Student: How does an antibody grip a surface crowded with carboxylates? The target is a RidA family protein from Pseudomonadota, and the site is largely helical, with aspartates and glutamate set among small nonpolar residues.

The target sequence is: MTIERIRVKTRSSPVLRHNDTVYLTGQIGEGATVTEQTKSCLARIDALLAEVGTDKRHLLQATIWLADMGDYDAVNEVWDAWVPEGCAPVRSCGEVSVLDPNSRVEIIIIAAMPAA

The starting antibody Fv is: VH: DVQLQESGPSLVKPSQTLSLTCSVTGDSISRREWSWIRKFPGNRLEYMGYVDSRGTTYYNPSLKSRISITRDTSKNQYYLDLNSVTTEDTATYYCANTYLGYWGQGTLVTVSA VL: DIVLTQSPATLSVTPGNSVSLSCRASQSVTNWLHWYQQKSHESPRLLIKFASRLFSGIPSRFSGSGSGTDFTLSINSVETEDFGMYFCQQRWSEPLTFGGGTKLEIK

Modelled complex:
Amino acid sequence: MTIERIRVKTRSSPVLRHNDTVYLTGQIGEGATVTEQTKSCLARIDALLAEVGTDKRHLLQATIWLADMGDYDAVNEVWDAWVPEGCAPVRSCGEVSVLDPNSRVEIIIIAAMPAA
Amino acid sequence: DVQLQESGPSLVKPSQTLSLTCSVTGDSISRREWSWIRKFPGNRLEYMGYVDSRGTTYYNPSLKSRISITRDTSKNQYYLDLNSVTTEDTATYYCANTYLGYWGQGTLVTVSA
Amino acid sequence: DIVLTQSPATLSVTPGNSVSLSCRASQSVTNWLHWYQQKSHESPRLLIKFASRLFSGIPSRFSGSGSGTDFTLSINSVETEDFGMYFCQQRWSEPLTFGGGTKLEIK
């Protein structure tokens, strides 16, 4: 068994595990401010990682999409508070058109399973 | 290096509008969020509000009916207007980006008849 | 509004001794508590982010601890340049609020 898909939907899988690598579909959060949205987004990421037996100490890669780069500092404040010291992933952050009209941030995570 | 400098009158009469300018060098104000913070006599600090990169503002509810924060991106400046001041508005006013720890030197504004 | 209560209001210390400053929040702010120093006639200077993370360029004699509602700033071996005001700030919930400050003065 090499690919495990969790809660598969018609167009996507929220969580996919391939061997020791975990892939999350892009996550958005709820909130009136980008700070609230980022906190909500990261809480959803925490829940998805925990569901497959890993956590934010095992991040490999993060891609952060912003609707407006002026939100960079506010998003980074939440991100920096969330990432454990010494466990930062490779990270890219850029401005894109976000399909959800109320979303200011979307975060895409690849993580590892804990080492044996 | 990013530098912020407050400017404006040091004395304002009660019931008038307090107007301050923050001049920013070393970064474009159109790409960040910029705040106003004041320190009262007795060392109490109050976060007044901000303007973001889109020009959208947040105001502390305690000031919402009296405060306006605006900007002029061509001059790389942003502004504080505080209406209907009283002696209780006497404070040192700072412009800042508190995410990155950038603060102006502060300007004392006294509200006195 | 989240109220931050700092104690003591004034702390007198001989240079070379160590001190601890307290900040208590009226409700949990998680680790979203920052510490600032302000010397006379200067702007606030960020010392500690997120309760315990030393800000860039800040000497290692400063440290912070705590989470939730109870926080401590520690200064190991106080130097003469450390005298001034110390404020905590919560950034968990708007409006962002500051503590009333602790004055650190020479004994």
């Amino acid at each position: 068994m090499t690919i495990e898909r969790i809660r598969v939907k018609t167009r996507s899988s929220p969580v996919l595990r391939h061997n020791d690598t975990v892939y999350l579909t892009g996550q958005i959060g709820e909130g009136a401010t980008v700070t609230e949205q980022t906190k909500s987004c990261l809480a959803r990421i925490d829940a998805l990682l925990a569901e497959v037996g890993t956590d934010k100490r095992h991040l490999l890669q993060a891609t952060i999409w912003l609707a407006d780069m002026g939100d960079y500092d506010a998003v980074n404040e939440v991100w920096d508070a969330w990432v454990p010291e010494g466990c930062a992933p490779v990270r890219s952050c850029g401005e894109v058109s976000v399909l959800d009209p109320n979303s200011r941030v979307e975060i895409i995570i690849i993580a590892a399973m804990p080492a044996a | 290096d990013v530098q912020l400098q407050e400017s404006g009158p040091s004395l304002v009469k009660p019931s008038q509008t307090l107007s301050l300018t923050c001049s920013v060098t070393g970064d474009s104000i159109s790409r960040r969020e910029w705040s106003w913070i004041r320190k009262f006599p007795g060392n109490r600090l109050e976060y007044m509000g901000y303007v973001d990169s889109r020009g959208t503002t947040y105001y502390n509810p305690s000031l919402k009916s009296r405060i306006s924060i605006t900007r002029d991106t061509s001059k790389n400046q942003y502004y504080l207007d505080l209406n209907s001041v009283t002696t209780e508005d006497t404070a040192t006013y700072y412009c800042a980006n508190t995410y990155l720890g950038y603060w102006g030197q502060g300007t004392l504004v006294t509200v006195s008849a | 509004d989240i109220v931050l209560t700092q104690s003591p209001a004034t702390l007198s210390v001989t240079p070379g001794n160590s001190v601890s400053l307290s900040c208590r929040a009226s409700q949990s702010v998680t680790n979203w508590l920052h510490w600032y120093q302000q010397k006379s006639h200067e702007s606030p200077r960020l010392l500690i982010k997120f309760a315990s993370r030393l800000f860039s360029g800040i000497p290692s004699r400063f440290s912070g601890s705590g989470s939730g509602t109870d926080f401590t700033l520690s200064i190991n071996s106080v130097e003469t340049e450390d005298f001034g005001m110390y404020f905590c700030q919560q950034r968990w919930s708007e409006p962002l609020t500051f503590g009333g400050g602790t004055k650190l003065e020479i004994k």

Tutor: Burying a carboxylate strips away its water, so the binder generally has to offer something in return. The structures and binding effects here are all computed, not measured. Numbering runs sequentially along each chain, and the baseline is the best design so far.

Student: Light-chain Trp32 lies against target Lys39, Glu77, Val78 and Ala81. Does tyrosine in its place lose or gain affinity?

Tutor: Neither, by prediction, so the baseline stays. Tyrosine keeps only Lys39 and Ala81, suggesting that the larger ring's extra reach adds little.

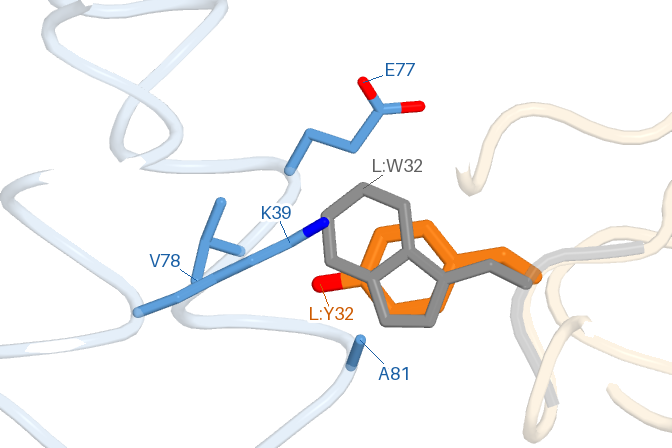
Tyrosine (orange) in place of light-chain Trp32 (gray), with target Lys39, Glu77, Val78 and Ala81 in blue. These views use one predicted model apiece and draw its polar contacts as dashes; the discussion ignores those that don't recur across predictions.

Student: Light-chain Phe50 rests on target Glu77, Asp80 and Ala81. Would tyrosine in its place disrupt binding?

Tutor: No, predicted binding improves, and this becomes the baseline. Tyrosine stays on Asp80 and Ala81 and hydrogen-bonds to the Glu77 backbone. New bonds also link heavy-chain Tyr99 to target Asp80, and light-chain Asn31 to the target's Ala81 backbone. These polar contacts may explain the gain.

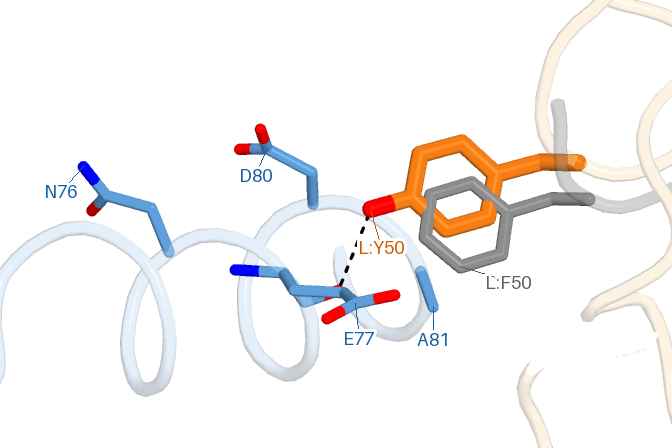
Tyrosine in place of light-chain Phe50, near target Glu77, Asp80 and Ala81.

Student: This candidate combines tyrosine in place of heavy-chain Glu33, threonine in place of heavy-chain Asp52, and tyrosine in place of light-chain Trp32. Neither acid touches the target steadily, while the tryptophan spans target Lys39, Glu77, Val78 and Ala81. Is binding enhanced?

Tutor: Yes, in the model, and all three carry forward. Heavy-chain Tyr33 hydrogen-bonds to target Asp71 and packs against it and Ala74. Thr52 makes no steady contact, and light-chain Tyr32 keeps Lys39 and Ala81. At target Asp68, heavy-chain Ser53 gains a hydrogen bond while heavy-chain Arg54 loses its salt bridge. Removing negative charge near an acidic surface plausibly helps too, but no single replacement can take the credit.

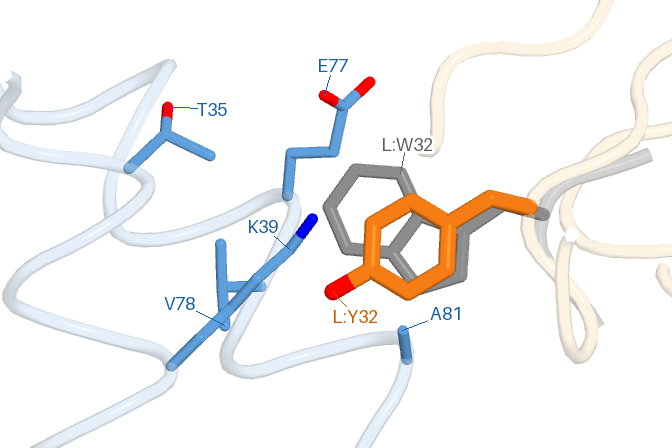
Tyrosine in place of light-chain Trp32, near target Lys39, Glu77, Val78 and Ala81.

Student: Light-chain Tyr50 bonds to the target's Glu77 backbone and lies over Glu77, Asp80 and Ala81. Is binding lower or higher with leucine in its place?

Tutor: Higher, as computed, making this the baseline. Leucine gives up Glu77 but keeps Asp80 and Ala81, and light-chain Asn31 now packs against Ala81 too. The hydrogen bond appears dispensable; a compact nonpolar group may simply fit better.

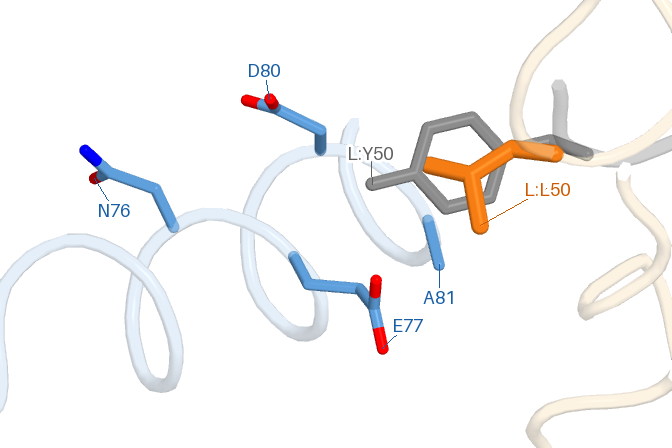
Leucine in place of light-chain Tyr50, near target Glu77, Asp80 and Ala81.

Student: Light-chain Arg91 lies along target Glu77 and forms a salt bridge with it. Does leucine in its place lose or gain affinity?

Tutor: It loses a great deal of predicted affinity, so arginine stays. Leucine only grazes target Lys39 and Glu77, probably leaving the carboxylate poorly compensated. Light-chain Glu94 also comes near the target's like-charged Glu36.

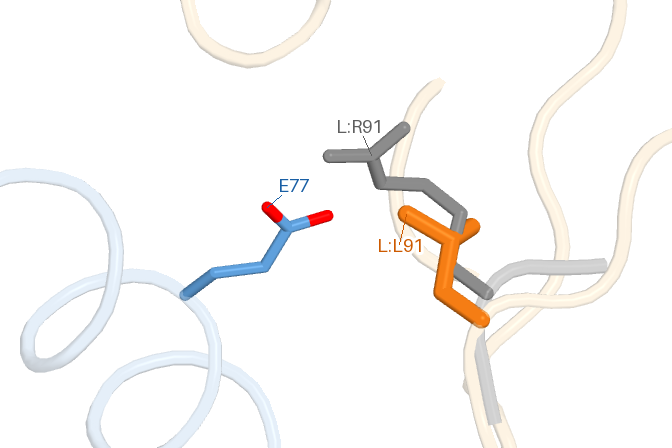
Leucine in place of light-chain Arg91, near target Glu77.

Student: Would phenylalanine in place of light-chain Tyr32, which touches target Lys39 and Ala81, disrupt binding?

Tutor: No, modelled binding looks undisturbed, and the baseline keeps tyrosine. Phenylalanine holds those contacts and adds Val78. The hydroxyl seems unimportant, and any of the three aromatic rings appears to serve.

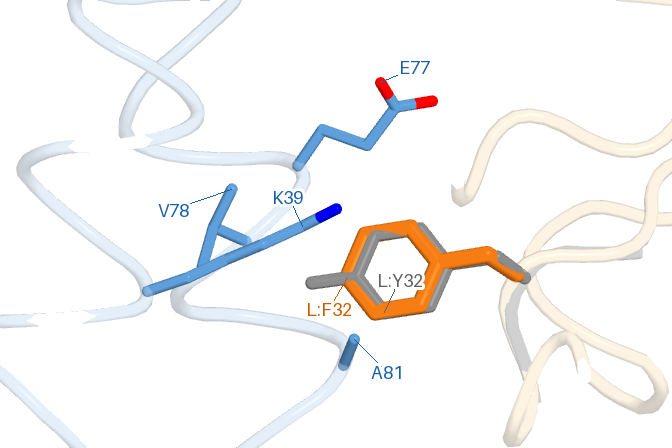
Phenylalanine in place of light-chain Tyr32, near target Lys39, Glu77, Val78 and Ala81.

Student: Take asparagine in place of heavy-chain Tyr33, valine in place of heavy-chain Tyr99, and proline in place of light-chain Arg91. The original residues contact, respectively, target Asp71 and Ala74; Asp73, Ala74 and Glu77; and Glu77. Is binding enhanced?

Tutor: No, it is predicted to fall sharply, and the candidate is dropped. No reliable bound arrangement emerges. Losing both rings and the salt bridge may be too much, but the blame cannot be apportioned.

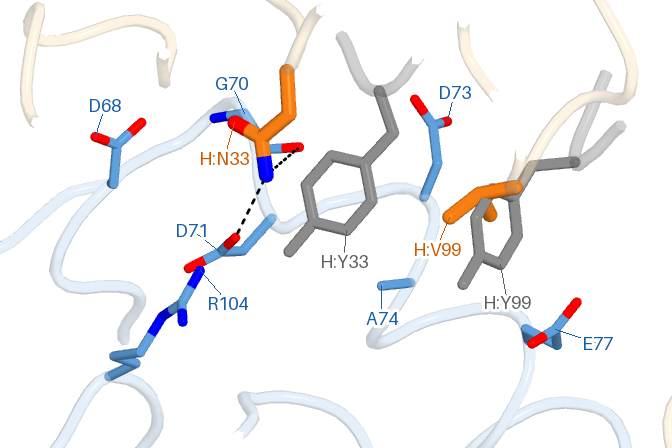
Asparagine in place of heavy-chain Tyr33 and valine in place of heavy-chain Tyr99, near target Asp71, Asp73, Ala74 and Glu77.

Student: Light-chain Leu50 covers target Asp80 and Ala81. Is binding lower or higher with proline in its place?

Tutor: Lower, by prediction, so leucine stays. Proline touches only Ala81, and a new salt bridge from light-chain Lys49 to target Glu77 does not make up the difference. Proline probably reaches too little of the surface and may also constrain the loop.

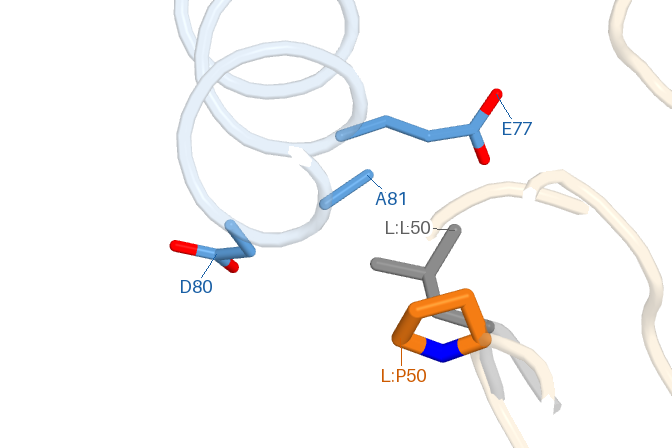
Proline in place of light-chain Leu50, near target Glu77, Asp80 and Ala81.

Student: Consider serine in place of heavy-chain Tyr33, arginine in place of heavy-chain Tyr99, and phenylalanine in place of light-chain Leu50. The tyrosines cover target Asp71, Asp73, Ala74 and Glu77, and the leucine covers Asp80 and Ala81. Does this lose or gain affinity?

Tutor: The computed loss is large, and none is kept. The model cannot place the antibody with confidence, so contacts offer no explanation. Adding a positive charge evidently does not rescue this combination.

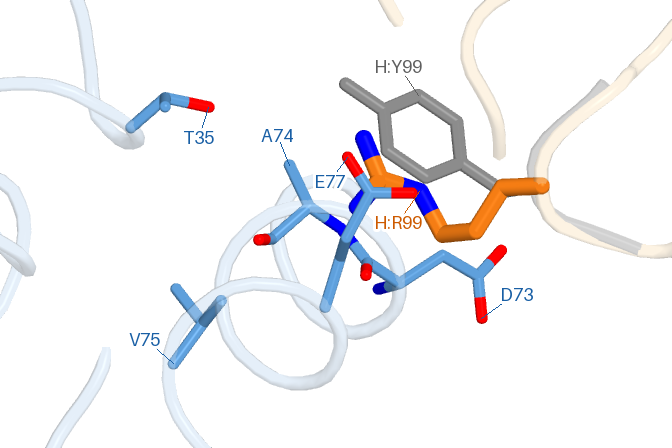
Arginine in place of heavy-chain Tyr99, overlaid on the earlier design's pose, near target Asp73, Ala74 and Glu77.

Student: Heavy-chain Ser53 hydrogen-bonds to target Asp68 and sits against Gly70. Would glycine in its place disrupt binding?

Tutor: Yes, severely in the prediction, so serine stays. No trustworthy pose remains to inspect. Glycine removes the hydroxyl and allows more backbone freedom, and either could matter.

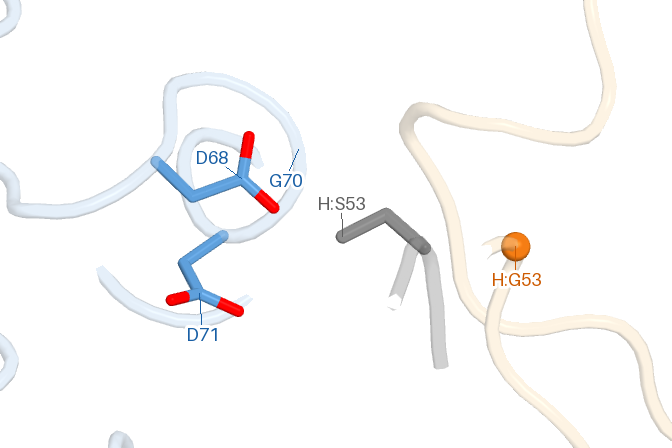
Glycine in place of heavy-chain Ser53, overlaid on the earlier design's pose, near target Asp68, Gly70 and Asp71.

Student: Heavy-chain Tyr99 lies across target Asp73, Ala74 and Glu77. Is binding enhanced by methionine in its place?

Tutor: No, expected binding is diminished, and tyrosine remains. Methionine keeps Asp73 and Ala74 but misses Glu77. A broad ring probably covers this stretch of helix better than a narrow, flexible chain.

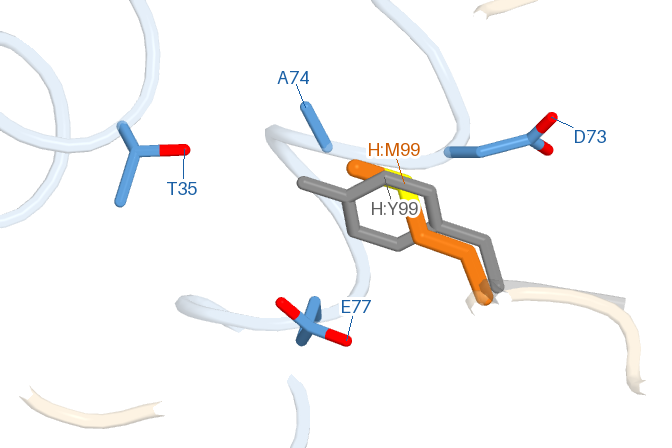
Methionine in place of heavy-chain Tyr99, near target Asp73, Ala74 and Glu77.

Student: Heavy-chain Tyr33 hydrogen-bonds to target Asp71 and packs against it and Ala74. Is binding lower or higher with arginine in its place?

Tutor: Much lower in the model, so the baseline stands. Arginine forms a salt bridge with Asp71 and a backbone hydrogen bond with Gly70, but loses the ring's packing and approaches the target's Arg104. That loss and the like-charge repulsion probably outweigh the new bonds.

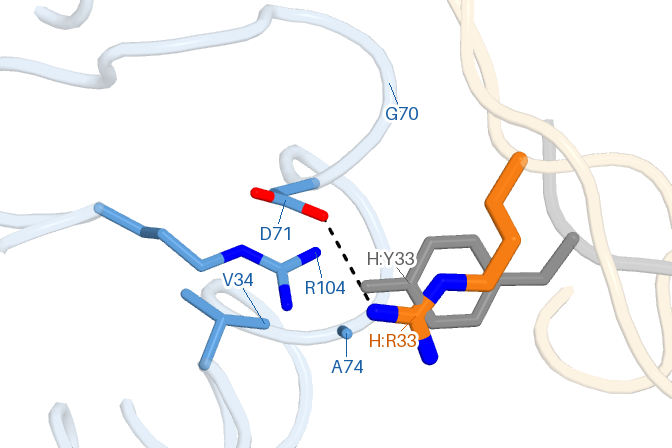
Arginine in place of heavy-chain Tyr33, near target Gly70, Asp71, Ala74 and Arg104.

Student: Does phenylalanine alone in place of light-chain Leu50, on target Asp80 and Ala81, lose or gain affinity?

Tutor: It loses predicted affinity, so leucine stays. The ring adds contact with Glu77, but light-chain Asn31 no longer packs against target Ala81. Perhaps the bulk hinders a neighbor's fit, without tyrosine's hydrogen bond to offset some of the cost.

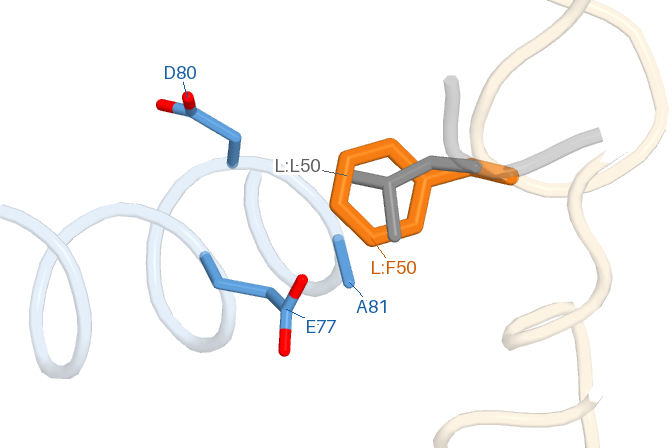
Phenylalanine in place of light-chain Leu50, near target Glu77, Asp80 and Ala81.

Student: Would glutamate in place of light-chain Arg91, the salt-bridge partner of target Glu77, disrupt binding?

Tutor: Yes, the modelled disruption is large, and the replacement is discarded. Carboxylate now faces carboxylate, and the antibody shifts on the target, most likely through repulsion.

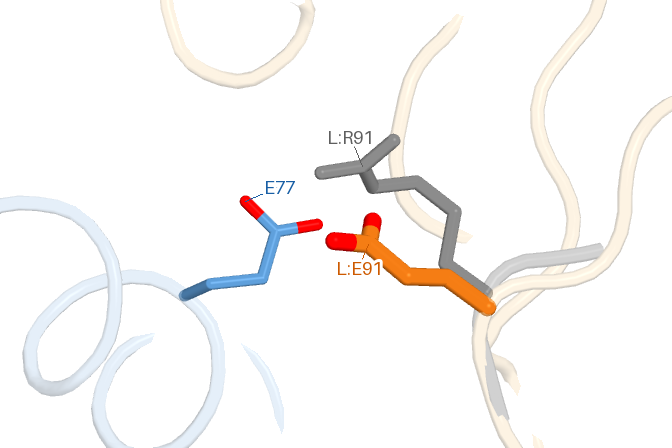
Glutamate in place of light-chain Arg91, near target Glu77.

Student: Is binding enhanced by serine alone in place of heavy-chain Tyr33, which contacts target Asp71 and Ala74?

Tutor: No, computed binding drops steeply, with no dependable pose, and tyrosine stays. Serine has a hydroxyl but presumably lacks the reach and packing surface. This replacement could by itself account for the loss in the earlier combination containing it.

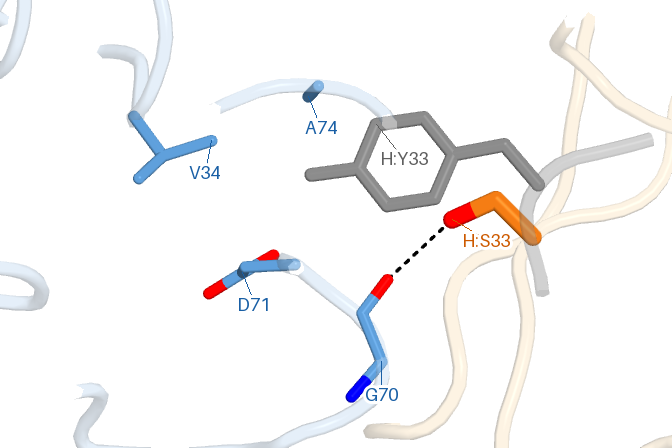
Serine in place of heavy-chain Tyr33, near target Gly70, Asp71 and Ala74.

Student: Heavy-chain Arg32 forms a salt bridge with target Asp73. Is binding lower or higher with histidine in its place?

Tutor: Neither; the prediction is essentially the same, and arginine is retained. Histidine hydrogen-bonds to Asp73, so a polar partner may be enough for this carboxylate.

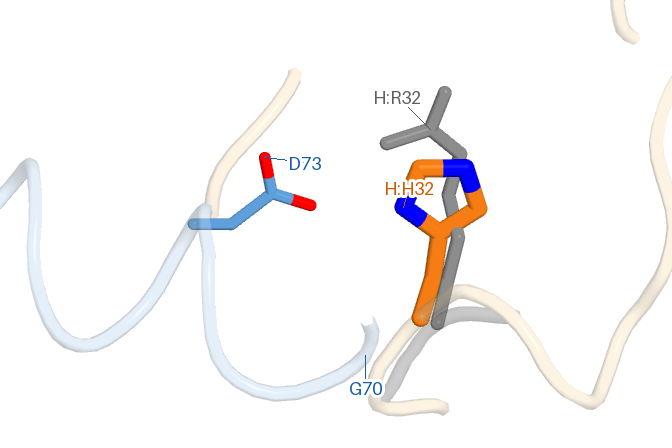
Histidine in place of heavy-chain Arg32, near target Gly70 and Asp73.

Student: Does asparagine in place of light-chain Arg91, paired with target Glu77, lose or gain affinity?

Tutor: It is predicted to lose, though less than leucine or glutamate, and arginine stays. Asparagine scarcely reaches Glu77, while light-chain Lys49 forms a salt bridge with it, perhaps softening the loss. Arginine's length and charge both seem useful.

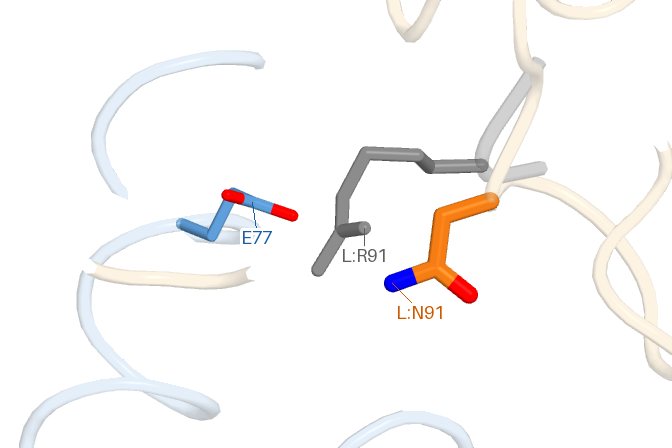
Asparagine in place of light-chain Arg91, near target Glu77.

Student: Which design is best overall?

Tutor: The one carrying heavy-chain Tyr33 and Thr52 with light-chain Tyr32 and Leu50. Its predicted binding is far better than at the start, and its interface is modelled with confidence.

Its sequence is: VH: DVQLQESGPSLVKPSQTLSLTCSVTGDSISRRYWSWIRKFPGNRLEYMGYVTSRGTTYYNPSLKSRISITRDTSKNQYYLDLNSVTTEDTATYYCANTYLGYWGQGTLVTVSA VL: DIVLTQSPATLSVTPGNSVSLSCRASQSVTNYLHWYQQKSHESPRLLIKLASRLFSGIPSRFSGSGSGTDFTLSINSVETEDFGMYFCQQRWSEPLTFGGGTKLEIK

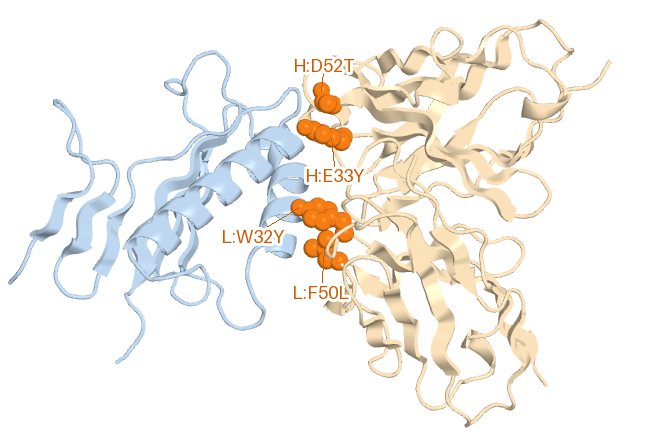
The final complex, with the target pale blue, the binder pale orange, and side chains that differ from the start as orange spheres.

Student: What does this target want from a binder?

Tutor: The predictions favor a long, positive side chain, light-chain Arg91, against target Glu77. They favor aromatic cover around target Ala74, with heavy-chain Tyr33 also bonding to Asp71 and heavy-chain Tyr99 spanning Asp73 to Glu77. Heavy-chain Ser53 offers a small hydrogen-bonding group to target Asp68, and light-chain Leu50 suits target Asp80 and Ala81 better than a ring or proline.

There is latitude at light-chain 32, where all three aromatics serve, and at heavy-chain 32, where histidine matches arginine. Light-chain Asn31, Arg53 and Trp92 hydrogen-bond to the target at Ala81, Asp80 and Val83, and Lys39, respectively, though their importance is untested.

The predictions argue against an acidic or uncharged residue at light-chain 91, glycine at heavy-chain 53, and giving up either of those heavy-chain tyrosines. They also warn against arginine at heavy-chain 33, near target Arg104: even on this acidic surface, positive charge appears to help only where the surroundings suit it.